# Side-chain replacements in a minibinder against a P-type ATPase

The target was a cation-transporting P-type ATPase from Actinomycetes.

Target sequence: MNDNLVGGVGCVHWRSPRDVVAITFHCCGRTYPCLHCHDEAEDHRIVPWPRELFDTGDAVLCRACGHWMTVHAYLDSGSACPACGASFNPGCSLHAHLYFDIDRV

Starting minibinder: SLMMAIMMVKQNVKMVRKDVEGVLQWMRDRGRSVRRVEEIQREFNREADRLIRLLDREKSPARKREYIEMLYDAMNNAAARILKIRIQ

The predicted pose of the binder on its target:
Amino acid sequence: MNDNLVGGVGCVHWRSPRDVVAITFHCCGRTYPCLHCHDEAEDHRIVPWPRELFDTGDAVLCRACGHWMTVHAYLDSGSACPACGASFNPGCSLHAHLYFDIDRV
Amino acid sequence: SLMMAIMMVKQNVKMVRKDVEGVLQWMRDRGRSVRRVEEIQREFNREADRLIRLLDREKSPARKREYIEMLYDAMNNAAARILKIRIQ
């Protein structure tokens, strides 16, 4: 796990004081603060987390406190870390379909 | 600085407006009804426009920071409401 993510906010692509979320990308198992950070570092397309893995694995990191979440825990959290209460960047949830297979009715 | 915080929140509002349009397109491409999300979009856009006007004419630095926080809260609330609809 990349420990320099905890305590940091944002990245070169997103300048928000509330950008405290990092995603572990299912396609590679690596954790980045945003999809653009992933795409600059990797030579493959994003593959979203499959539904059968929504209750397993460290899919989302709260960078404010170091709390790891499953996909389900993140989706249920609404807009804040369940451990420390830090508000999450709304861009992460608006792009959730790129990270997680939420394409069901 | 306060000037930087104002520039950042306005940029974040702009990005959220664009991202909500992307969500609507993603839902339309899948044949999903967009009515509830379009309602949230309209509500958010009206509130963001109102808060930005208040922020721009406000003279007190402390009150400006309050409007900035209200804008971040509005963005978070809209995004959370939209996510709940999408995952149903």
């Amino acid at each position: 796990m990349n420990d320099n993510l905890v305590g940091g906010v944002g990245c070169v692509h997103w300048r928000s004081p509330r950008d405290v979320v990092a995603i572990t990308f299912h396609c590679c198992g690596r954790t980045y603060p945003c999809l653009h950070c992933h795409d600059e570092a990797e030579d493959h397309r994003i593959v979203p987390w499959p539904r059968e893995l929504f209750d397993t694995g460290d899919a989302v990191l709260c960078r404010a406190c170091g709390h790891w979440m499953t996909v389900h825990a993140y989706l249920d959290s609404g807009s804040a870390c369940p451990a420390c209460g830090a508000s999450f960047n709304p861009g992460c949830s608006l792009h959730a379909h790129l990270y997680f297979d939420i394409d069901r009715v | 600085s306060l000037m930087m915080a104002i520039m950042m929140v306005k940029q974040n509002v702009k990005m959220v407006r664009k991202d909500v349009e992307g969500v609507l397109q993603w839902m339309r491409d899948r044949g999903r009804s967009v009515r509830r999300v379009e309602e949230i979009q309209r509500e958010f856009n009206r509130e963001a426009d109102r808060l930005i006007r208040l922020l721009d004419r406000e003279k007190s630095p402390a009150r400006k920071r309050e409007y900035i926080e209200m804008l971040y809260d509005a963005m978070n609330n809209a995004a959370a409401r939209i996510l709940k609809i999408r995952i149903q």

All structures and outcomes described here were computed from models of the binding interface, and none was measured.

## Round 1: Asn76Glu

Asn76, in the binder's helix 3, only grazed target Arg18, Ser87, Phe88 and Pro90. The predicted outcome of Asn76Glu for engagement of the target was essentially no change, so the starting design remained the baseline. The glutamate formed a salt bridge with Arg18 and a hydrogen bond to Ser87. These may only have repaid the cost of stripping water from a charged group.

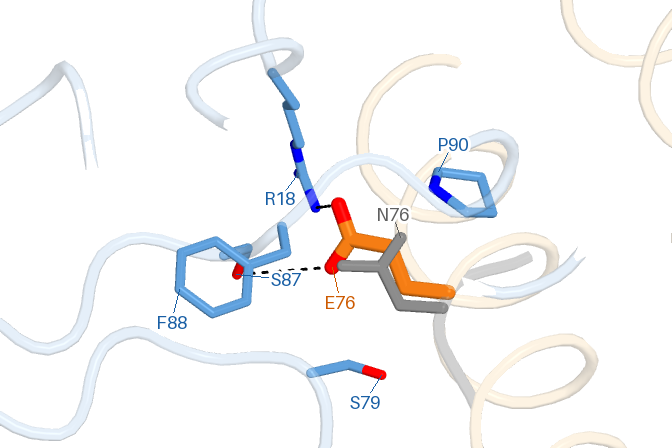
Asn76Glu, with the old side chain in gray, the new one in orange, and target Arg18, Ser79, Ser87, Phe88 and Pro90 in blue. In every panel, a dashed line is a polar contact in that particular model; the text goes by what most predictions agree on, which may be fewer bonds.

## Round 2: Val23Met

Val23, in binder helix 1, rested against target Leu94. With Val23Met on the binder, predicted affinity fell far below the baseline. The variant could not be placed reliably on the target. Methionine is also hydrophobic, but it was probably too long for the space beside Leu94.

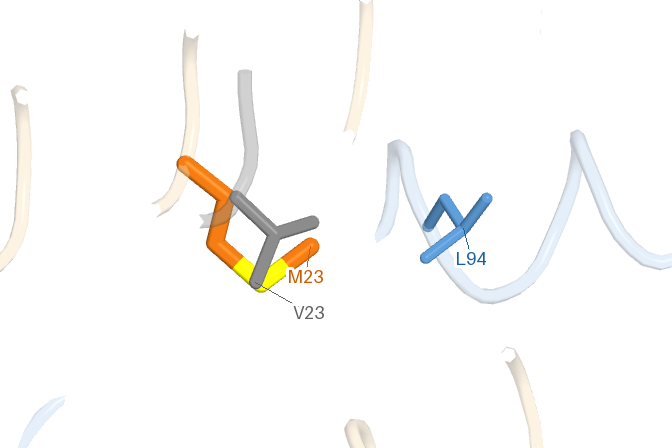
Val23Met beside target Leu94.

## Round 3: Asn12Glu

Binder Asn12, in helix 1, made a hydrogen bond to the backbone of target Arg15. The Asn12Glu variant's predicted affinity for the target was roughly maintained, and the replacement was not kept. The glutamate merely brushed target Ser16, Asn89 and Pro90, suggesting that the original hydrogen bond was dispensable.

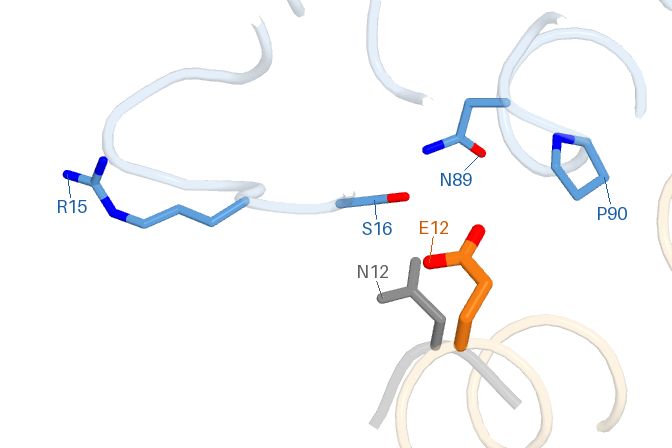
Asn12Glu with target Arg15, Ser16, Asn89 and Pro90.

## Round 4: Val23Ile+Gln88Glu

Binder Val23 contacted target Leu94, while Gln88, at the binder's C terminus, lightly touched target Arg104 and Val105. The modelled outcome of Val23Ile+Gln88Glu for engagement was a loss. No dependable bound arrangement emerged. Crowding at position 23 would agree with the methionine result, but the new charge at position 88 could also have contributed.

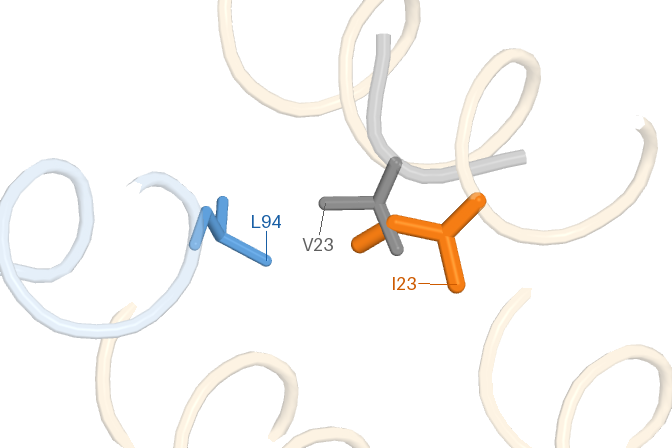
Val23Ile beside target Leu94.

## Round 5: Leu83Val

Leu83, in binder helix 3, packed against target Leu75 and Ser93. With Leu83Val on the binder, computed affinity decreased sharply relative to the baseline. The binder's position became uncertain. Valine is shorter and less suited to a helix, so it may have failed to reach Leu75 or unsettled the local backbone.

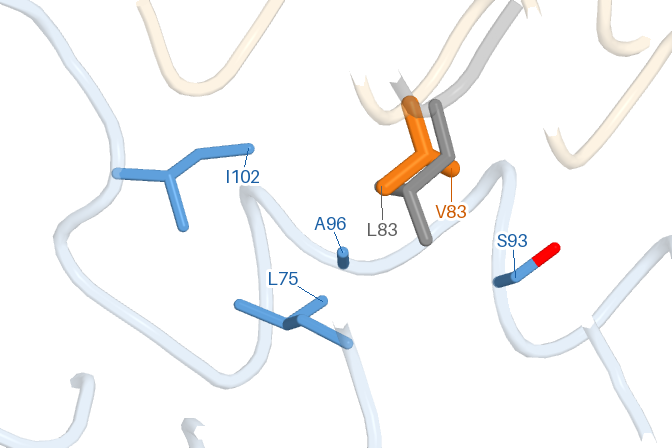
Leu83Val with target Leu75, Ser93, Ala96 and Ile102.

## Round 6: Asn12Thr

This replacement returned to binder Asn12 and its hydrogen bond to the target's Arg15 backbone. The Asn12Thr variant's predicted affinity decreased, and the model gave no trustworthy contacts. Since glutamate had been tolerated without that bond, a likelier cause was threonine's branching next to the backbone, which helices accommodate poorly.

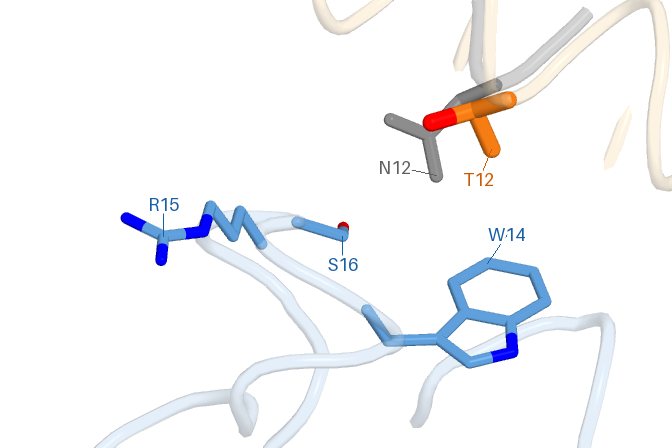
Asn12Thr with target Trp14, Arg15 and Ser16.

## Round 7: Leu83Phe

Binder Leu83, lying against target Leu75 and Ser93, was exchanged for an aromatic residue. The predicted outcome of Leu83Phe for engagement was a large loss. The complex could not be modelled with confidence. Together with the valine result, this suggested a site fitted to leucine's size and shape, where hydrophobicity alone was not enough.

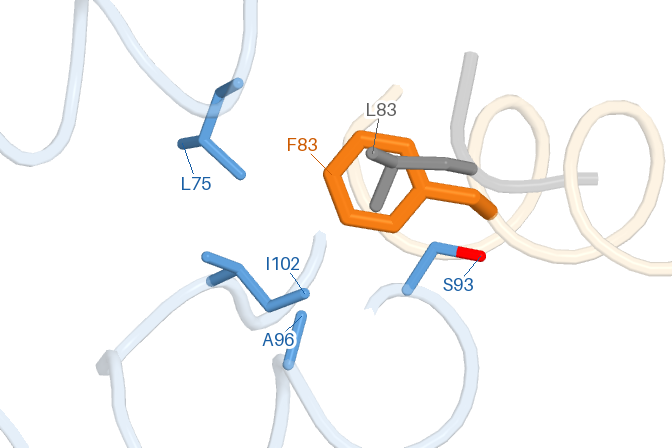
Leu83Phe with target Leu75, Ser93, Ala96 and Ile102.

## Round 8: Arg86Met

Arg86, in binder helix 3, hydrogen-bonded to the backbone of target Ser93 and Leu94, and both bonded to and leaned on His97. With Arg86Met on the binder, predicted affinity increased greatly, and this variant became the baseline.

Methionine gave up the hydrogen bonds and packed against target His97 and Ile102. Binder Trp26 shifted its packing from target Asp103 to Ile102, and binder Arg32 came against target Arg104. The patch around Ile102 probably suited a flexible nonpolar chain better than a charged group that is costly to bury.

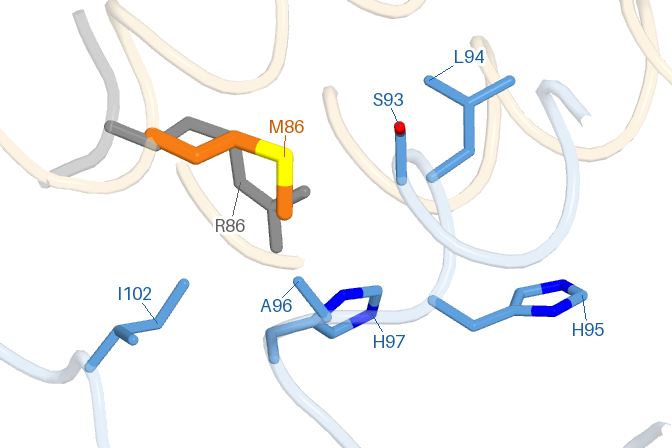
Arg86Met with target Ser93, Leu94, His97 and Ile102.

## Round 9: Met15Leu+Ala79Met

Met15, in binder helix 1, lay on target Trp14, and Ala79, in helix 3, faced target Pro90 and Leu94. The Met15Leu+Ala79Met variant's computed affinity decreased from the new baseline.

Leu15 retained the Trp14 contact, Met79 added Trp14 to its partners, and binder Met86 reached Leu94. However, binder Val16 lost Pro90 and Val20 lost Leu94. The larger residue at 79 may have wedged helix 1 away, although the two replacements were not tested separately.

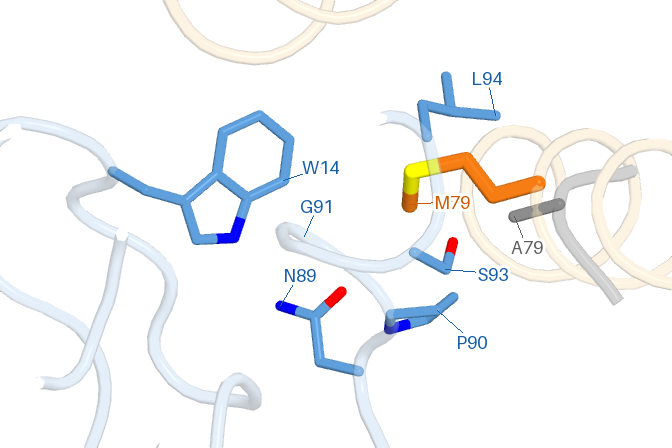
Ala79Met with target Trp14, Pro90, Ser93 and Leu94.

## Round 10: Arg32Ile+Met75Val

Arg32, in a binder loop, lay against target Arg104 despite their like charges, and Met75, in helix 3, skimmed target Pro90. The predicted outcome of Arg32Ile+Met75Val for engagement was a loss. Val75 packed against Pro90, but Ile32 found no lasting partner, and binder Asn12 lost its packing against target Trp14. The lost contacts may have outweighed any relief of repulsion, with neither replacement singled out.

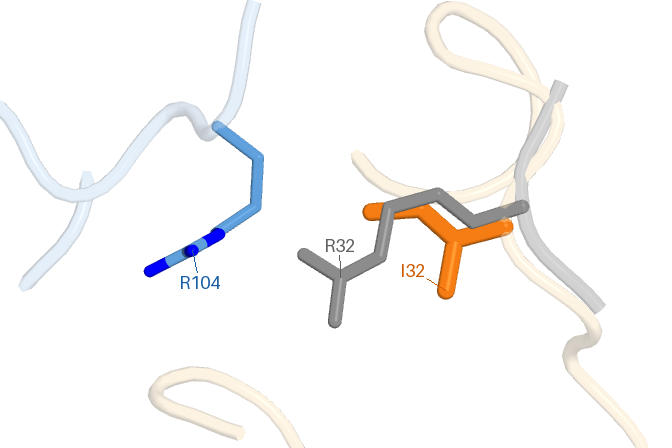
Arg32Ile with target Arg104.

## Round 11: Arg30Asp

Arg30, in binder helix 1, formed a salt bridge with target Asp103. With Arg30Asp on the binder, expected affinity about matched the baseline, which stayed as it was.

The aspartate sat near the like charge of Asp103 but hydrogen-bonded to the backbone of target Arg104 and Val105. Binder Arg32 also bonded to the backbone of target Ile102, and binder Asn76 met target Pro90. These gains plausibly offset the lost salt bridge.

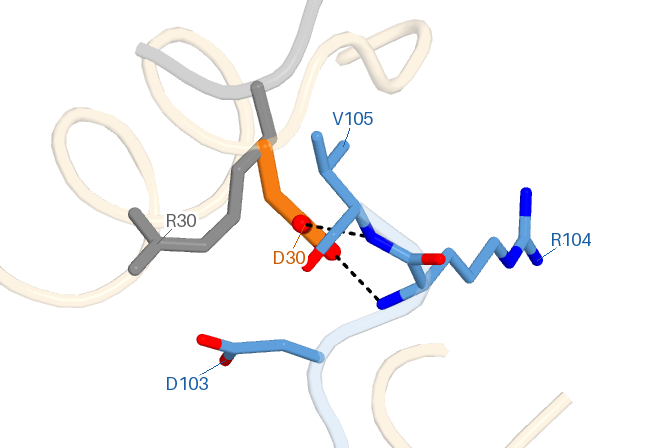
Arg30Asp with target Asp103, Arg104 and Val105.

## Round 12: Trp26Gln+Arg30Tyr

In binder helix 1, Trp26 covered target His97 and Ile102 and hydrogen-bonded to Asp103, the salt-bridge partner of Arg30. The Trp26Gln+Arg30Tyr variant's predicted affinity decreased steeply.

Gln26 kept His97 and the hydrogen bond but lost Ile102, while Tyr30 only packed against Asp103. Binder Arg32 left target Arg104 to pair with Asp103. Losing the broad indole ring was a plausible cause, since position 30 had tolerated aspartate, but harm from tyrosine could not be excluded.

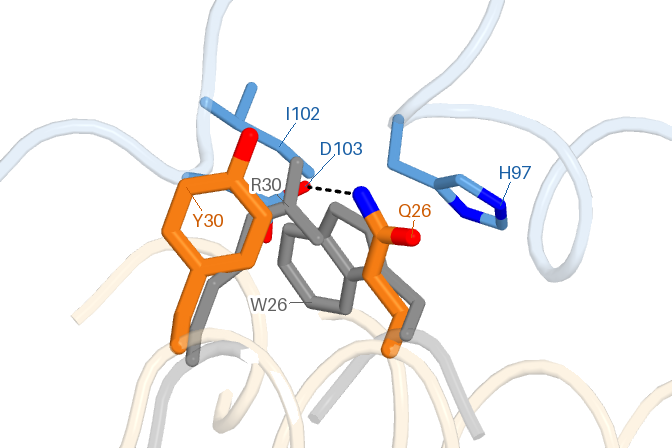
Trp26Gln+Arg30Tyr with target His97, Ile102 and Asp103.

## Round 13: Lys59Arg+Ala79Gly

Lys59, in a binder loop, had no consistent target contact, whereas binder Ala79 sat on target Pro90 and Leu94. The predicted outcome of Lys59Arg+Ala79Gly for engagement was an improvement, and both replacements joined the baseline.

Arg59 likewise found no steady partner. Gly79 only grazed Pro90, Ser93 and Leu94, while binder Leu83 gained target Tyr74. Removing the methyl group may have let helix 3 settle closer, consistent with the loss in the Met79 variant, but neither replacement was tested alone.

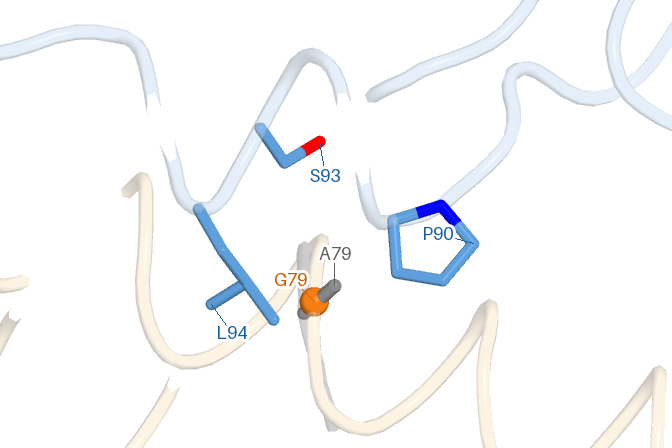
Ala79Gly with target Pro90, Ser93 and Leu94.

## Round 14: Asp19Thr

Asp19, in binder helix 1, touched target Leu94 and His95 and hydrogen-bonded to the histidine. With Asp19Thr on the binder, modelled affinity decreased relative to the baseline. Threonine preserved the packing but not the bond, suggesting that the carboxylate was the better partner for His95.

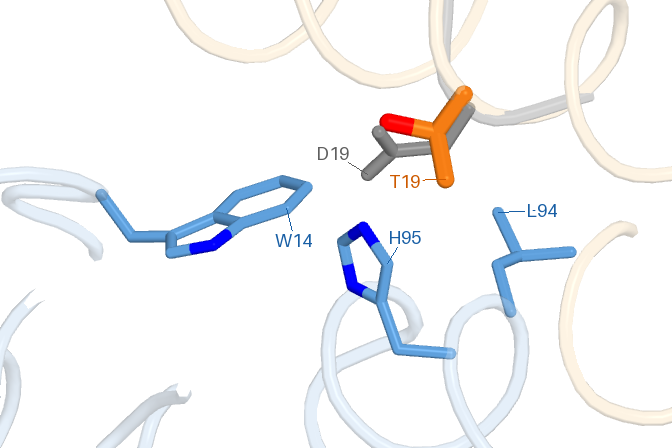
Asp19Thr with target Trp14, Leu94 and His95.

## Round 15: Gln88Trp

In the baseline, the backbone of the binder's terminal Gln88 hydrogen-bonded to target Arg104. The Gln88Trp variant's predicted affinity decreased. Tryptophan made no persistent contact, and binder Arg32 no longer held its charge near Arg104. The bulky ring may have drawn the terminus away without finding a site of its own.

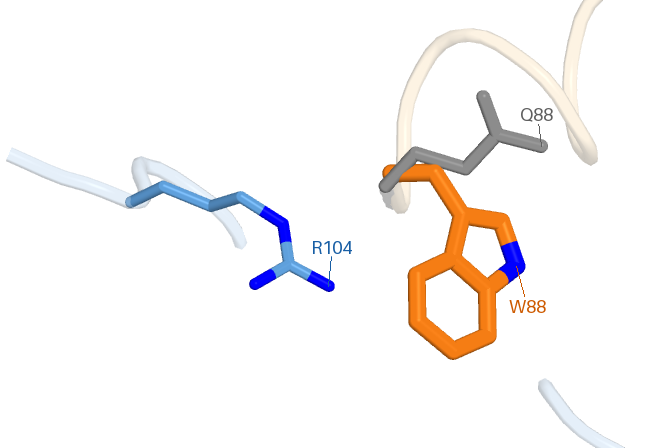
Gln88Trp with target Arg104.

## Round 16: Asp73Leu+Leu83Pro

In binder helix 3, Asp73 formed a salt bridge with target Arg18, and Leu83 contacted target Tyr74, Leu75 and Ser93. The computed outcome of Asp73Leu+Leu83Pro for engagement was a large loss.

Leu73 had no stable partner, and Pro83 retained only Ser93. Binder Val16 lost target Trp14 and Pro90, although binder Met8 reached target Ser16 and the Gly79 backbone bonded to Ser93. The missing salt bridge, reduced packing and proline's tendency to break helices could all have contributed.

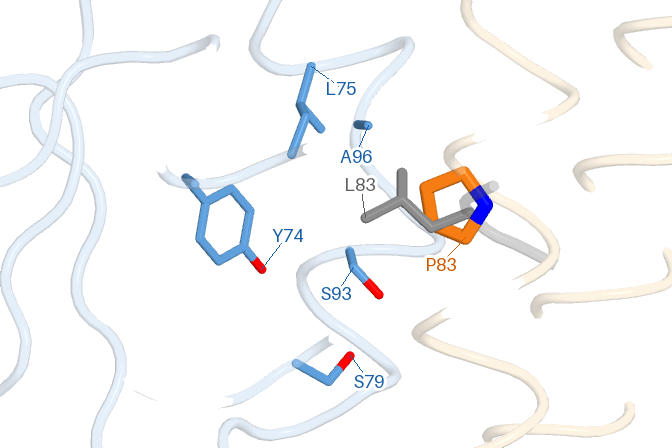
Leu83Pro with target Tyr74, Leu75 and Ser93.

## Round 17: Ile87Phe

Ile87, in binder helix 3, nestled against target Leu75 and Ile102. With Ile87Phe on the binder, predicted affinity dropped far below the baseline. The ring kept both partners and added target Phe54 and His72, while binder Gln88 lost its backbone bond to target Arg104. The ring may have displaced the terminus, but the contacts did not fully explain so large a loss.

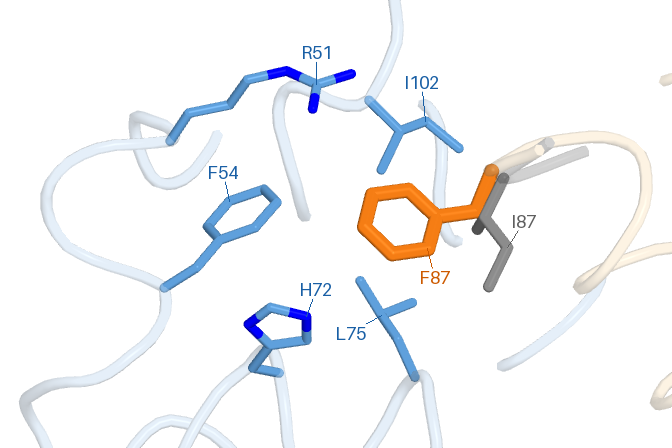
Ile87Phe with target Phe54, His72, Leu75 and Ile102.

## The final design and what the target favored

The best design carried Lys59Arg+Ala79Gly+Arg86Met. Its interface was modelled with confidence, and its predicted engagement was far better than that of the start.

Final sequence: SLMMAIMMVKQNVKMVRKDVEGVLQWMRDRGRSVRRVEEIQREFNREADRLIRLLDRERSPARKREYIEMLYDAMNNAGARILKIMIQ

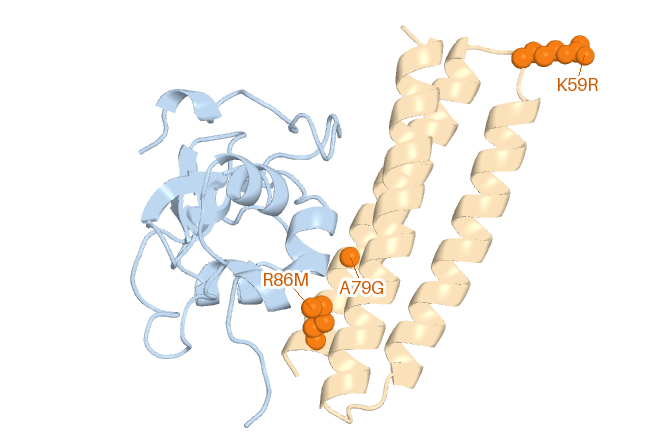
The final complex, with the target in pale blue, the binder in pale orange and the side chains that differ from the start as orange spheres.

The predictions favored closely fitted nonpolar side chains on binder helices 1 and 3. Target His97 and Ile102 were best served by methionine at 86, the clearest single gain, alongside Trp26. Leu83 and Ile87 covered target Leu75, while Val20, Val23 and Ile82 surrounded target Leu94. Met15 and Val16 lay on target Trp14, and paired replacements pointed to a very small residue at 79.

Among polar contacts, the models favored keeping binder Asp19 against target His95 and the Gln88 backbone against target Arg104. Binder Glu69 and Asp73 retained salt bridges to target Arg18, though their value was never isolated. Acidic replacements at binder positions 12, 30 and 76 were tolerated without predicted benefit.

The predictions argued against larger residues at 23, departures from leucine at 83, aromatic rings at 87 or 88, and threonine at 12 or 19. Fit appeared to matter more than added contacts, since several variants reached new target residues with no gain in predicted affinity.